# Side-chain swaps in a minibinder against a DUF4404 domain-containing protein

The target was a DUF4404 domain-containing protein from a Chthoniobacterales bacterium.

Target sequence: MRSIRRTEARSPTTMIEDRIEVIESTLVQAQNIPGDRKAELLKLVAELRSEVRKLAETHRDEASSIASFAEVSAHEVSRSQKNTQLAETALHGLHLSVQGLEESHPVIVGIVNRFATALSNMGL

Starting binder sequence: MSRRSRRAMIRLLKSQLREVKNNSDGDGDDDDDDDNEEIIRRYYDFLKAVAGDDPELLALILDDDDDD

Computed backbone of the complex, before any changes:
């Protein structure tokens, strides 16, 4: 019974924040997004980061799902050669990730819906 | 997202992945498989994102015989 191993198990909150940073970096670096659209998406990512962090305090699995589907959605939509089937499935998953939160967490539901719509408008 | 919804999404993605693999077998010579392998890899990345840290869902991804 020696030292507690500080094994680097990622905390769920750290994983969620890491995914949000990947989304932001992906959108910043994307070359196929017009500048005004990119600015809109980045504002939505900042709002998403704030609301997902709050949600994770009480609904960690839901917050993790939102971050994961948002990351995949942004990644596939930002590619020049999109896999349309995968991108559509990822956006579907993003909508499902907020199902059931409409009454208890309307702010994040609204942000996720706007983010998904903005991504979809980029060529799906 | 509930575990039940995640399981349904994993099954959907596995079905799409199976279709991608079938088109590769019926359509391609070996020389053009690089794009297919990248698409297949992305499906597995997404499957892992859906499963998260849930060991039951992770096992569902790996179970090739679950379709009986």

All structures and binding effects described here were predicted computationally, and none was measured in an experiment.

## Round 1: I39S/R42S

The double swap I39S/R42S, in the binder's second helix, was predicted to improve binding over the starting design. I39 had only grazed target N83, and R42 target H75 and L86. In their place, S39 hydrogen-bonded to target R79 and S42 to target E76. Small hydroxyl groups may have suited this charged patch, although neither swap was tested alone. The variant became the parent sequence, the basis for further swaps.

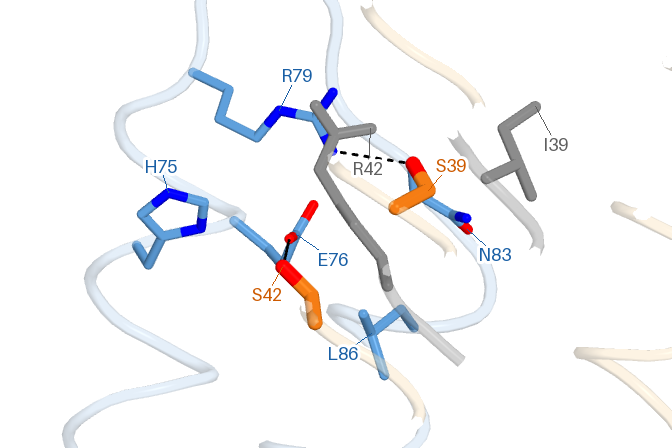
I39S/R42S near target H75, E76, R79, N83 and L86, with old side chains in gray, new ones in orange and target residues in blue. In every panel, a dashed line is a polar contact in that particular model; the text counts only contacts that most of the models share.

## Round 2: S39Q

S39Q changed position 39 again, and predicted binding improved. The serine's hydrogen bond to target R79 gave way to a glutamine that both bonded to and lay against target N83, while binder Y43 gained its own hydrogen bond to N83. The longer amide side chain probably reached this target loop more easily. Q39 was carried forward.

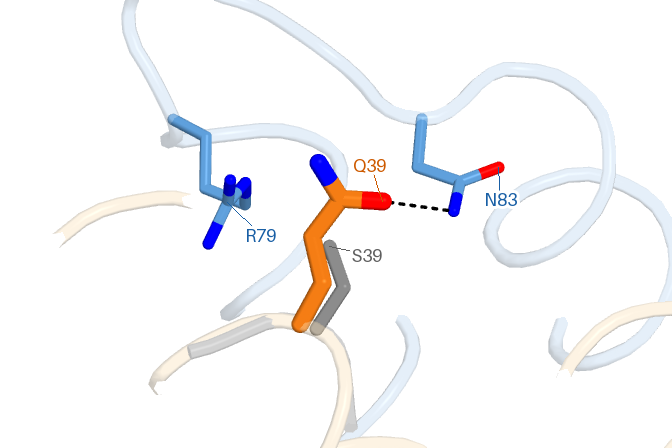
S39Q with target R79 and N83.

## Round 3: L12A/F46Y

L12A/F46Y was predicted to impair binding severely. L12, in the first helix, had merely brushed target T89, whereas F46, in the second, had nestled among target F69, V72, L86, T89 and A90. The variant could not be placed reliably on the target. A tyrosine hydroxyl may be costly to bury in this largely nonpolar patch, but L12A could also have contributed.

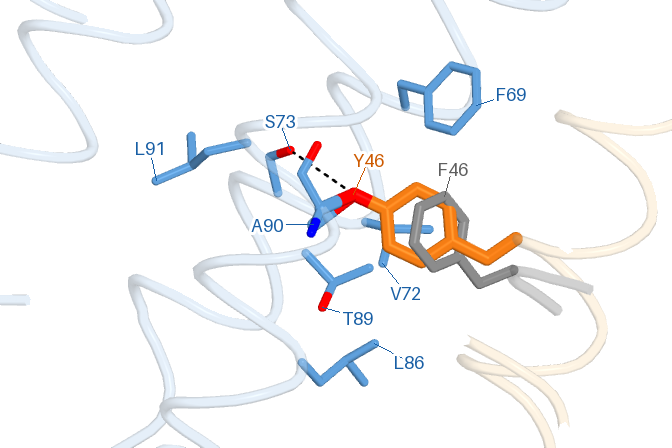
F46Y among target F69, V72, L86, T89 and A90.

## Round 4: M1D/D35Q

With M1D/D35Q, modelled binding was impaired. M1, in the binder's N-terminal loop, had rested on target F69 and L96, and D35, in the second helix, had formed a salt bridge with target R79. Neither replacement held a steady contact. The binder gained contacts elsewhere, but lost the hydrogen bonds from Q39 and Y43 to target N83 and from R6 to target S65. Either a charge beside nonpolar residues or the missing salt bridge could have been responsible.

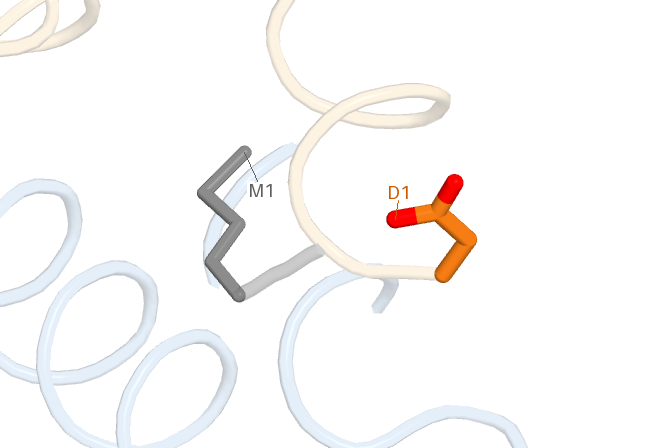
M1D, with the old binder laid onto the new pose and no target residue near enough to draw.

## Round 5: L12R/Q16V

In the first helix, L12R/Q16V greatly impaired predicted binding. Binder Q16 had lain against target Q85 and hydrogen-bonded to target T89, which L12 touched only lightly. No dependable bound arrangement emerged for the variant. A valine side chain cannot make that bond, a plausible cause that could not be separated from the added arginine.

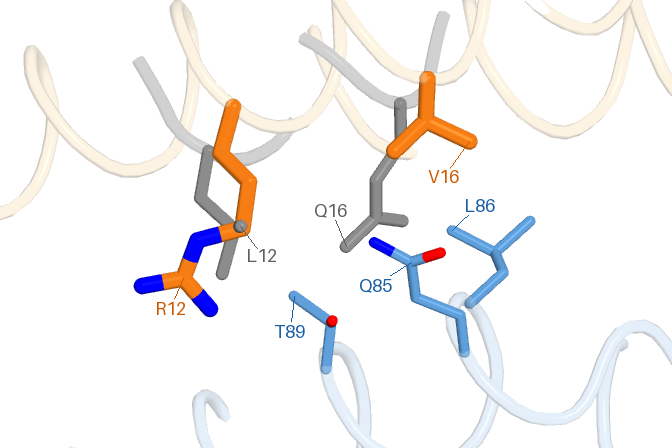
L12R/Q16V beside target Q85, L86 and T89.

## Round 6: R6L/D35A

R6L/D35A was predicted to impair binding. In the first helix, the hydrogen bond from R6 to target S65 dwindled to a glancing leucine contact, and A35 offered nothing in place of the salt bridge to target R79. Either polar loss may have mattered, and the parent sequence was kept.

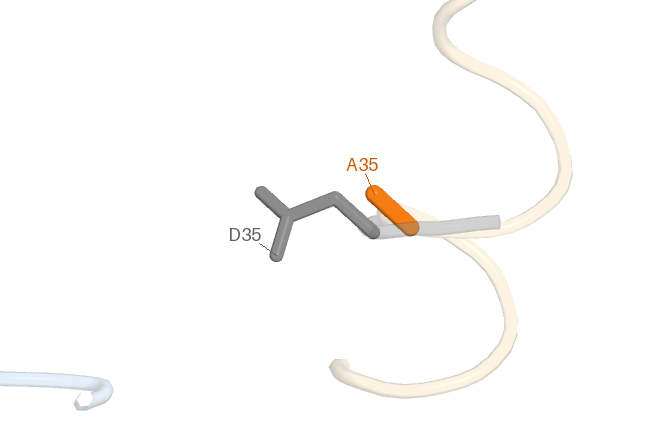
D35A, with the old binder laid onto the new pose and no target residue within drawing range.

## Round 7: D45A/A49I

D45A/A49I, in the second helix, improved predicted binding. Position 45 had no lasting target contact before or after, but I49 settled against target S68, which alanine had scarcely reached. The larger side chain may have filled spare room, though removing an acidic residue could also have helped. The gain came despite loss of the salt bridge between binder D35 and target R79, and both swaps entered the parent sequence.

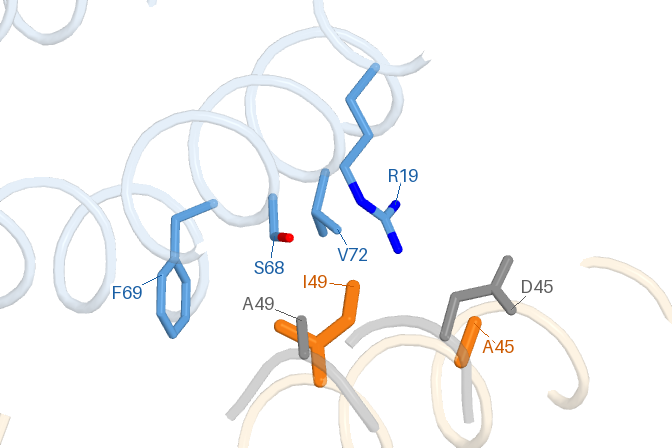
D45A/A49I with target R19, S68, F69 and V72.

## Round 8: E38A

E38A left predicted binding essentially unchanged. This second-helix glutamate had formed a salt bridge with target R79, which alanine hardly touched. The bridge apparently added little, as is common where water competes for charged groups. The swap was not retained.

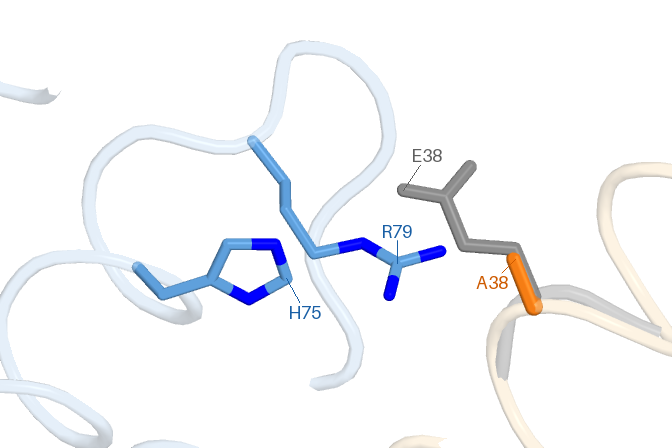
E38A near target H75 and R79.

## Round 9: Q16Y

The single swap Q16Y was predicted to impair binding sharply. Tyrosine still leaned on target Q85 but made no hydrogen bond to target T89, and binder Q39 lost its bond to target N83. Contact with Q85 thus seemed insufficient without the glutamine's flexible reach and amide group.

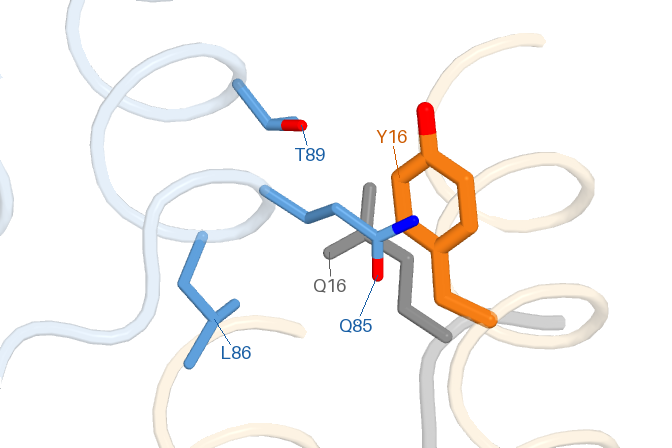
Q16Y beside target Q85, L86 and T89.

## Round 10: D35Y/Y43W

D35Y/Y43W brought a large impairment in computed binding. Y35 lost the aspartate's faint contact with target Q81. Further along the second helix, W43 kept the contact with target L86 but pressed against target N83 without the tyrosine's hydrogen bond, and binder Q39 also packed against N83. The added packing may not have repaid the lost bond, although D35Y could have shared the blame.

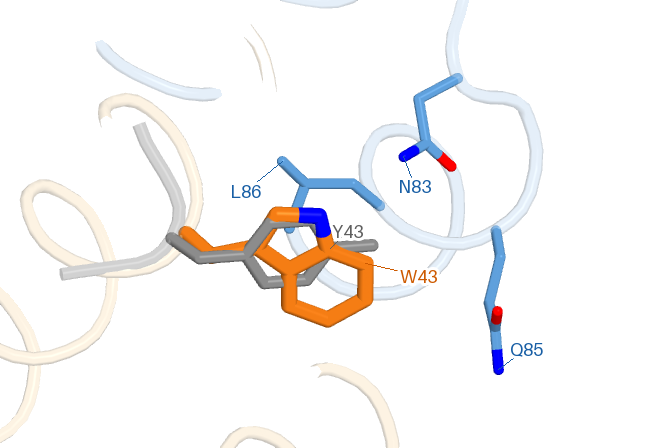
Y43W with target N83, Q85 and L86.

## Round 11: E38K/F46M

For E38K/F46M, the prediction was strongly impaired binding. No trustworthy complex was obtained, so the new contacts were unknown. Lysine would have put a positive charge near target R79, formerly the glutamate's partner, and flexible methionine may have fitted less firmly than phenylalanine against target F69 and V72.

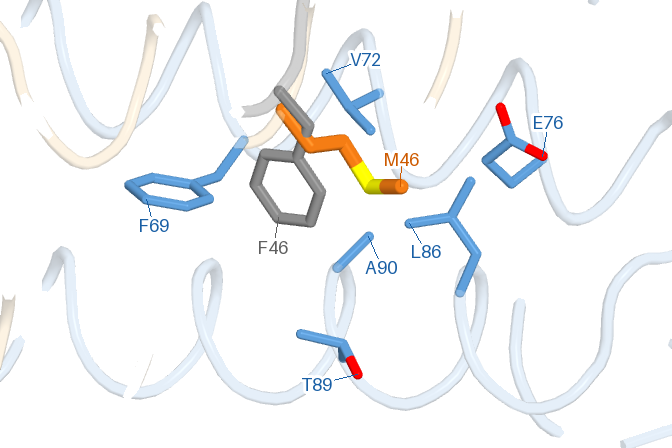
F46M, with the variant laid onto the earlier design's pose, near target F69, V72, L86, T89 and A90.

## Round 12: E19A/F46I

E19A/F46I was predicted to impair binding heavily. E19, in the first helix, had only skimmed target Q85, while F46 had occupied the nonpolar patch. The variant's position on the target was uncertain. Isoleucine branches next to the backbone and may have had an unsuitable shape for the patch, but its effect was not isolated.

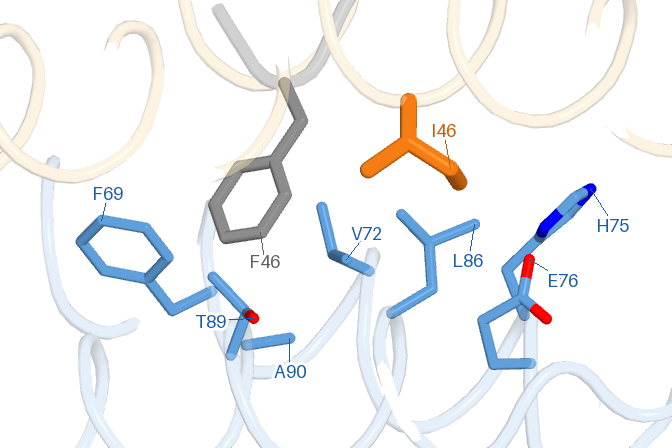
F46I among target F69, V72, L86, T89 and A90.

## Round 13: Q16N/E19P

After Q16N/E19P, modelled binding was severely impaired, and no convincing bound structure was found. Asparagine is one methylene shorter than glutamine and might not have reached target T89. Proline, replacing the glutamate near target Q85, could also have distorted the binder's first helix.

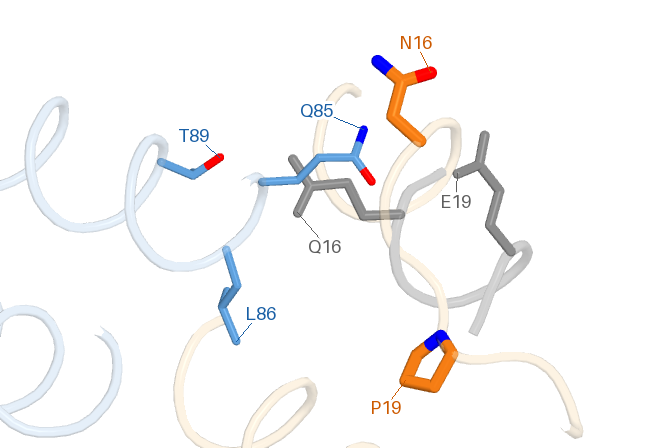
Q16N/E19P, with the variant laid onto the earlier design's pose, beside target Q85, L86 and T89.

## Round 14: E38D/F46L

E38D/F46L was predicted to improve binding. D38 preserved the salt bridge to target R79 and added a hydrogen bond to target H75, despite lying near the like charge of target E76. L46 still touched target F69, V72 and A90, but no longer L86 or T89. Binder Q39 and S42 now packed against target L86, binder D35 regained its bridge to target R79, and binder M9 left target F69.

A compact nonpolar leucine may have let the second helix seat more closely, although the aspartate could equally have supplied the gain. Both swaps joined the parent sequence.

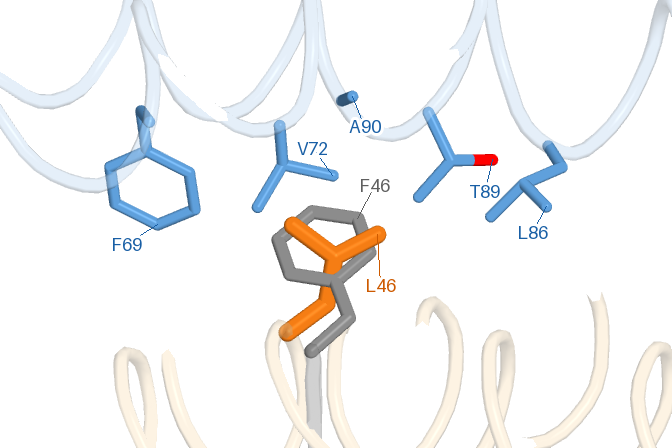
F46L with target F69, V72, L86, T89 and A90.

## Round 15: M9F

M9F, in the first helix, made no appreciable difference to predicted binding. Phenylalanine kept the methionine's contacts with target H92 and G93 and extended to target F69, T89 and L96. Binder E19 gained a hydrogen bond to target Q85 and binder Q39 packed against target N83, but binder Y43 lost its bond to N83. These changes may have cancelled out, and M9 stayed.

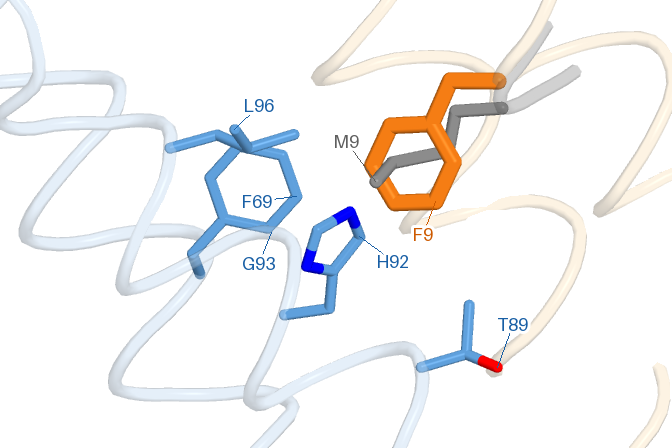
M9F among target F69, T89, H92, G93 and L96.

## Round 16: M9F/L12Q

With M9F/L12Q, predicted binding remained about level with the parent sequence. F9 again spread over a broader surface, and target N83 again gained packing from binder Q39 while losing its bond to Y43. Q12, like leucine, only brushed target T89, suggesting that position 12 tolerated glutamine. Neither swap was adopted.

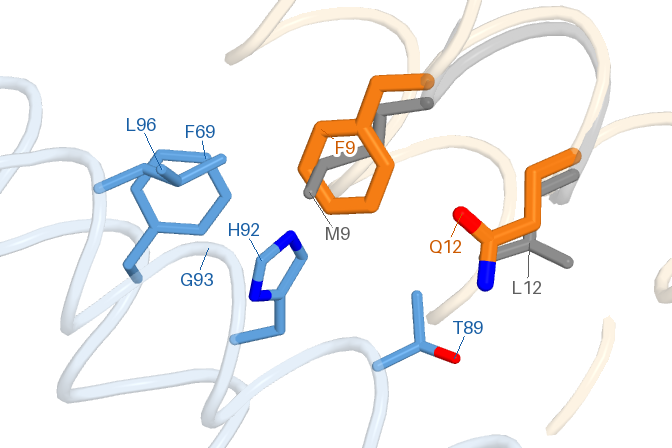
M9F/L12Q near target F69, T89, H92, G93 and L96.

## The design carrying E38D/I39Q/R42S/D45A/F46L/A49I

The best design came from round 14. It had a confidently modelled interface and was predicted to bind far better than the starting design.

Final binder sequence: MSRRSRRAMIRLLKSQLREVKNNSDGDGDDDDDDDNEDQIRSYYALLKIVAGDDPELLALILDDDDDD

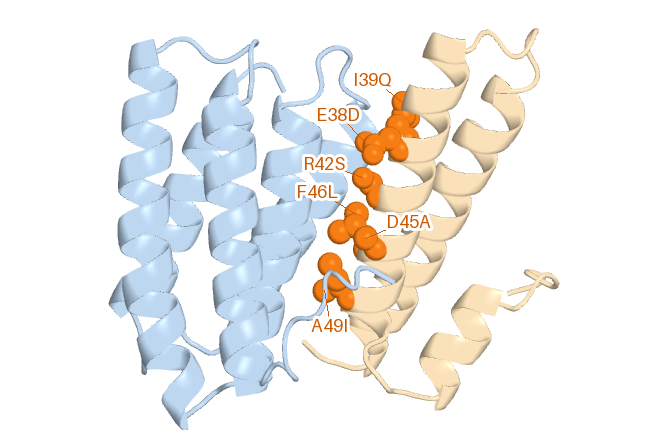
The whole final complex, with the target in pale blue, the binder in pale orange and side chains that differ from the start as orange spheres.

The predictions favored a nonpolar face on the binder's second helix, with L46 against target F69, V72 and A90, I49 against target S68 and F69, and V50 against F69. Beside it they favored polar partners: Q39 and Y43 bonding to target N83, S42 bonding to target E76, and all of these lying against target L86. Acidic residues at binder positions 35 and 38 paired with target R79, although each bridge was lost in some variant without predicted harm. On the first helix, the preference was for glutamine at 16, bonded to target T89. Binder M1, M9 and L13 added packing, but an aromatic ring at 9 brought no predicted benefit.

The clearest swap to avoid was Q16Y, which impaired predicted binding on its own. The predictions also disfavored variants with tyrosine, methionine or isoleucine at 46, tryptophan at 43, valine or asparagine at 16, or proline at 19, and less strongly those replacing M1 or R6 along with D35. Those warnings were less certain, because each came from a pair of swaps.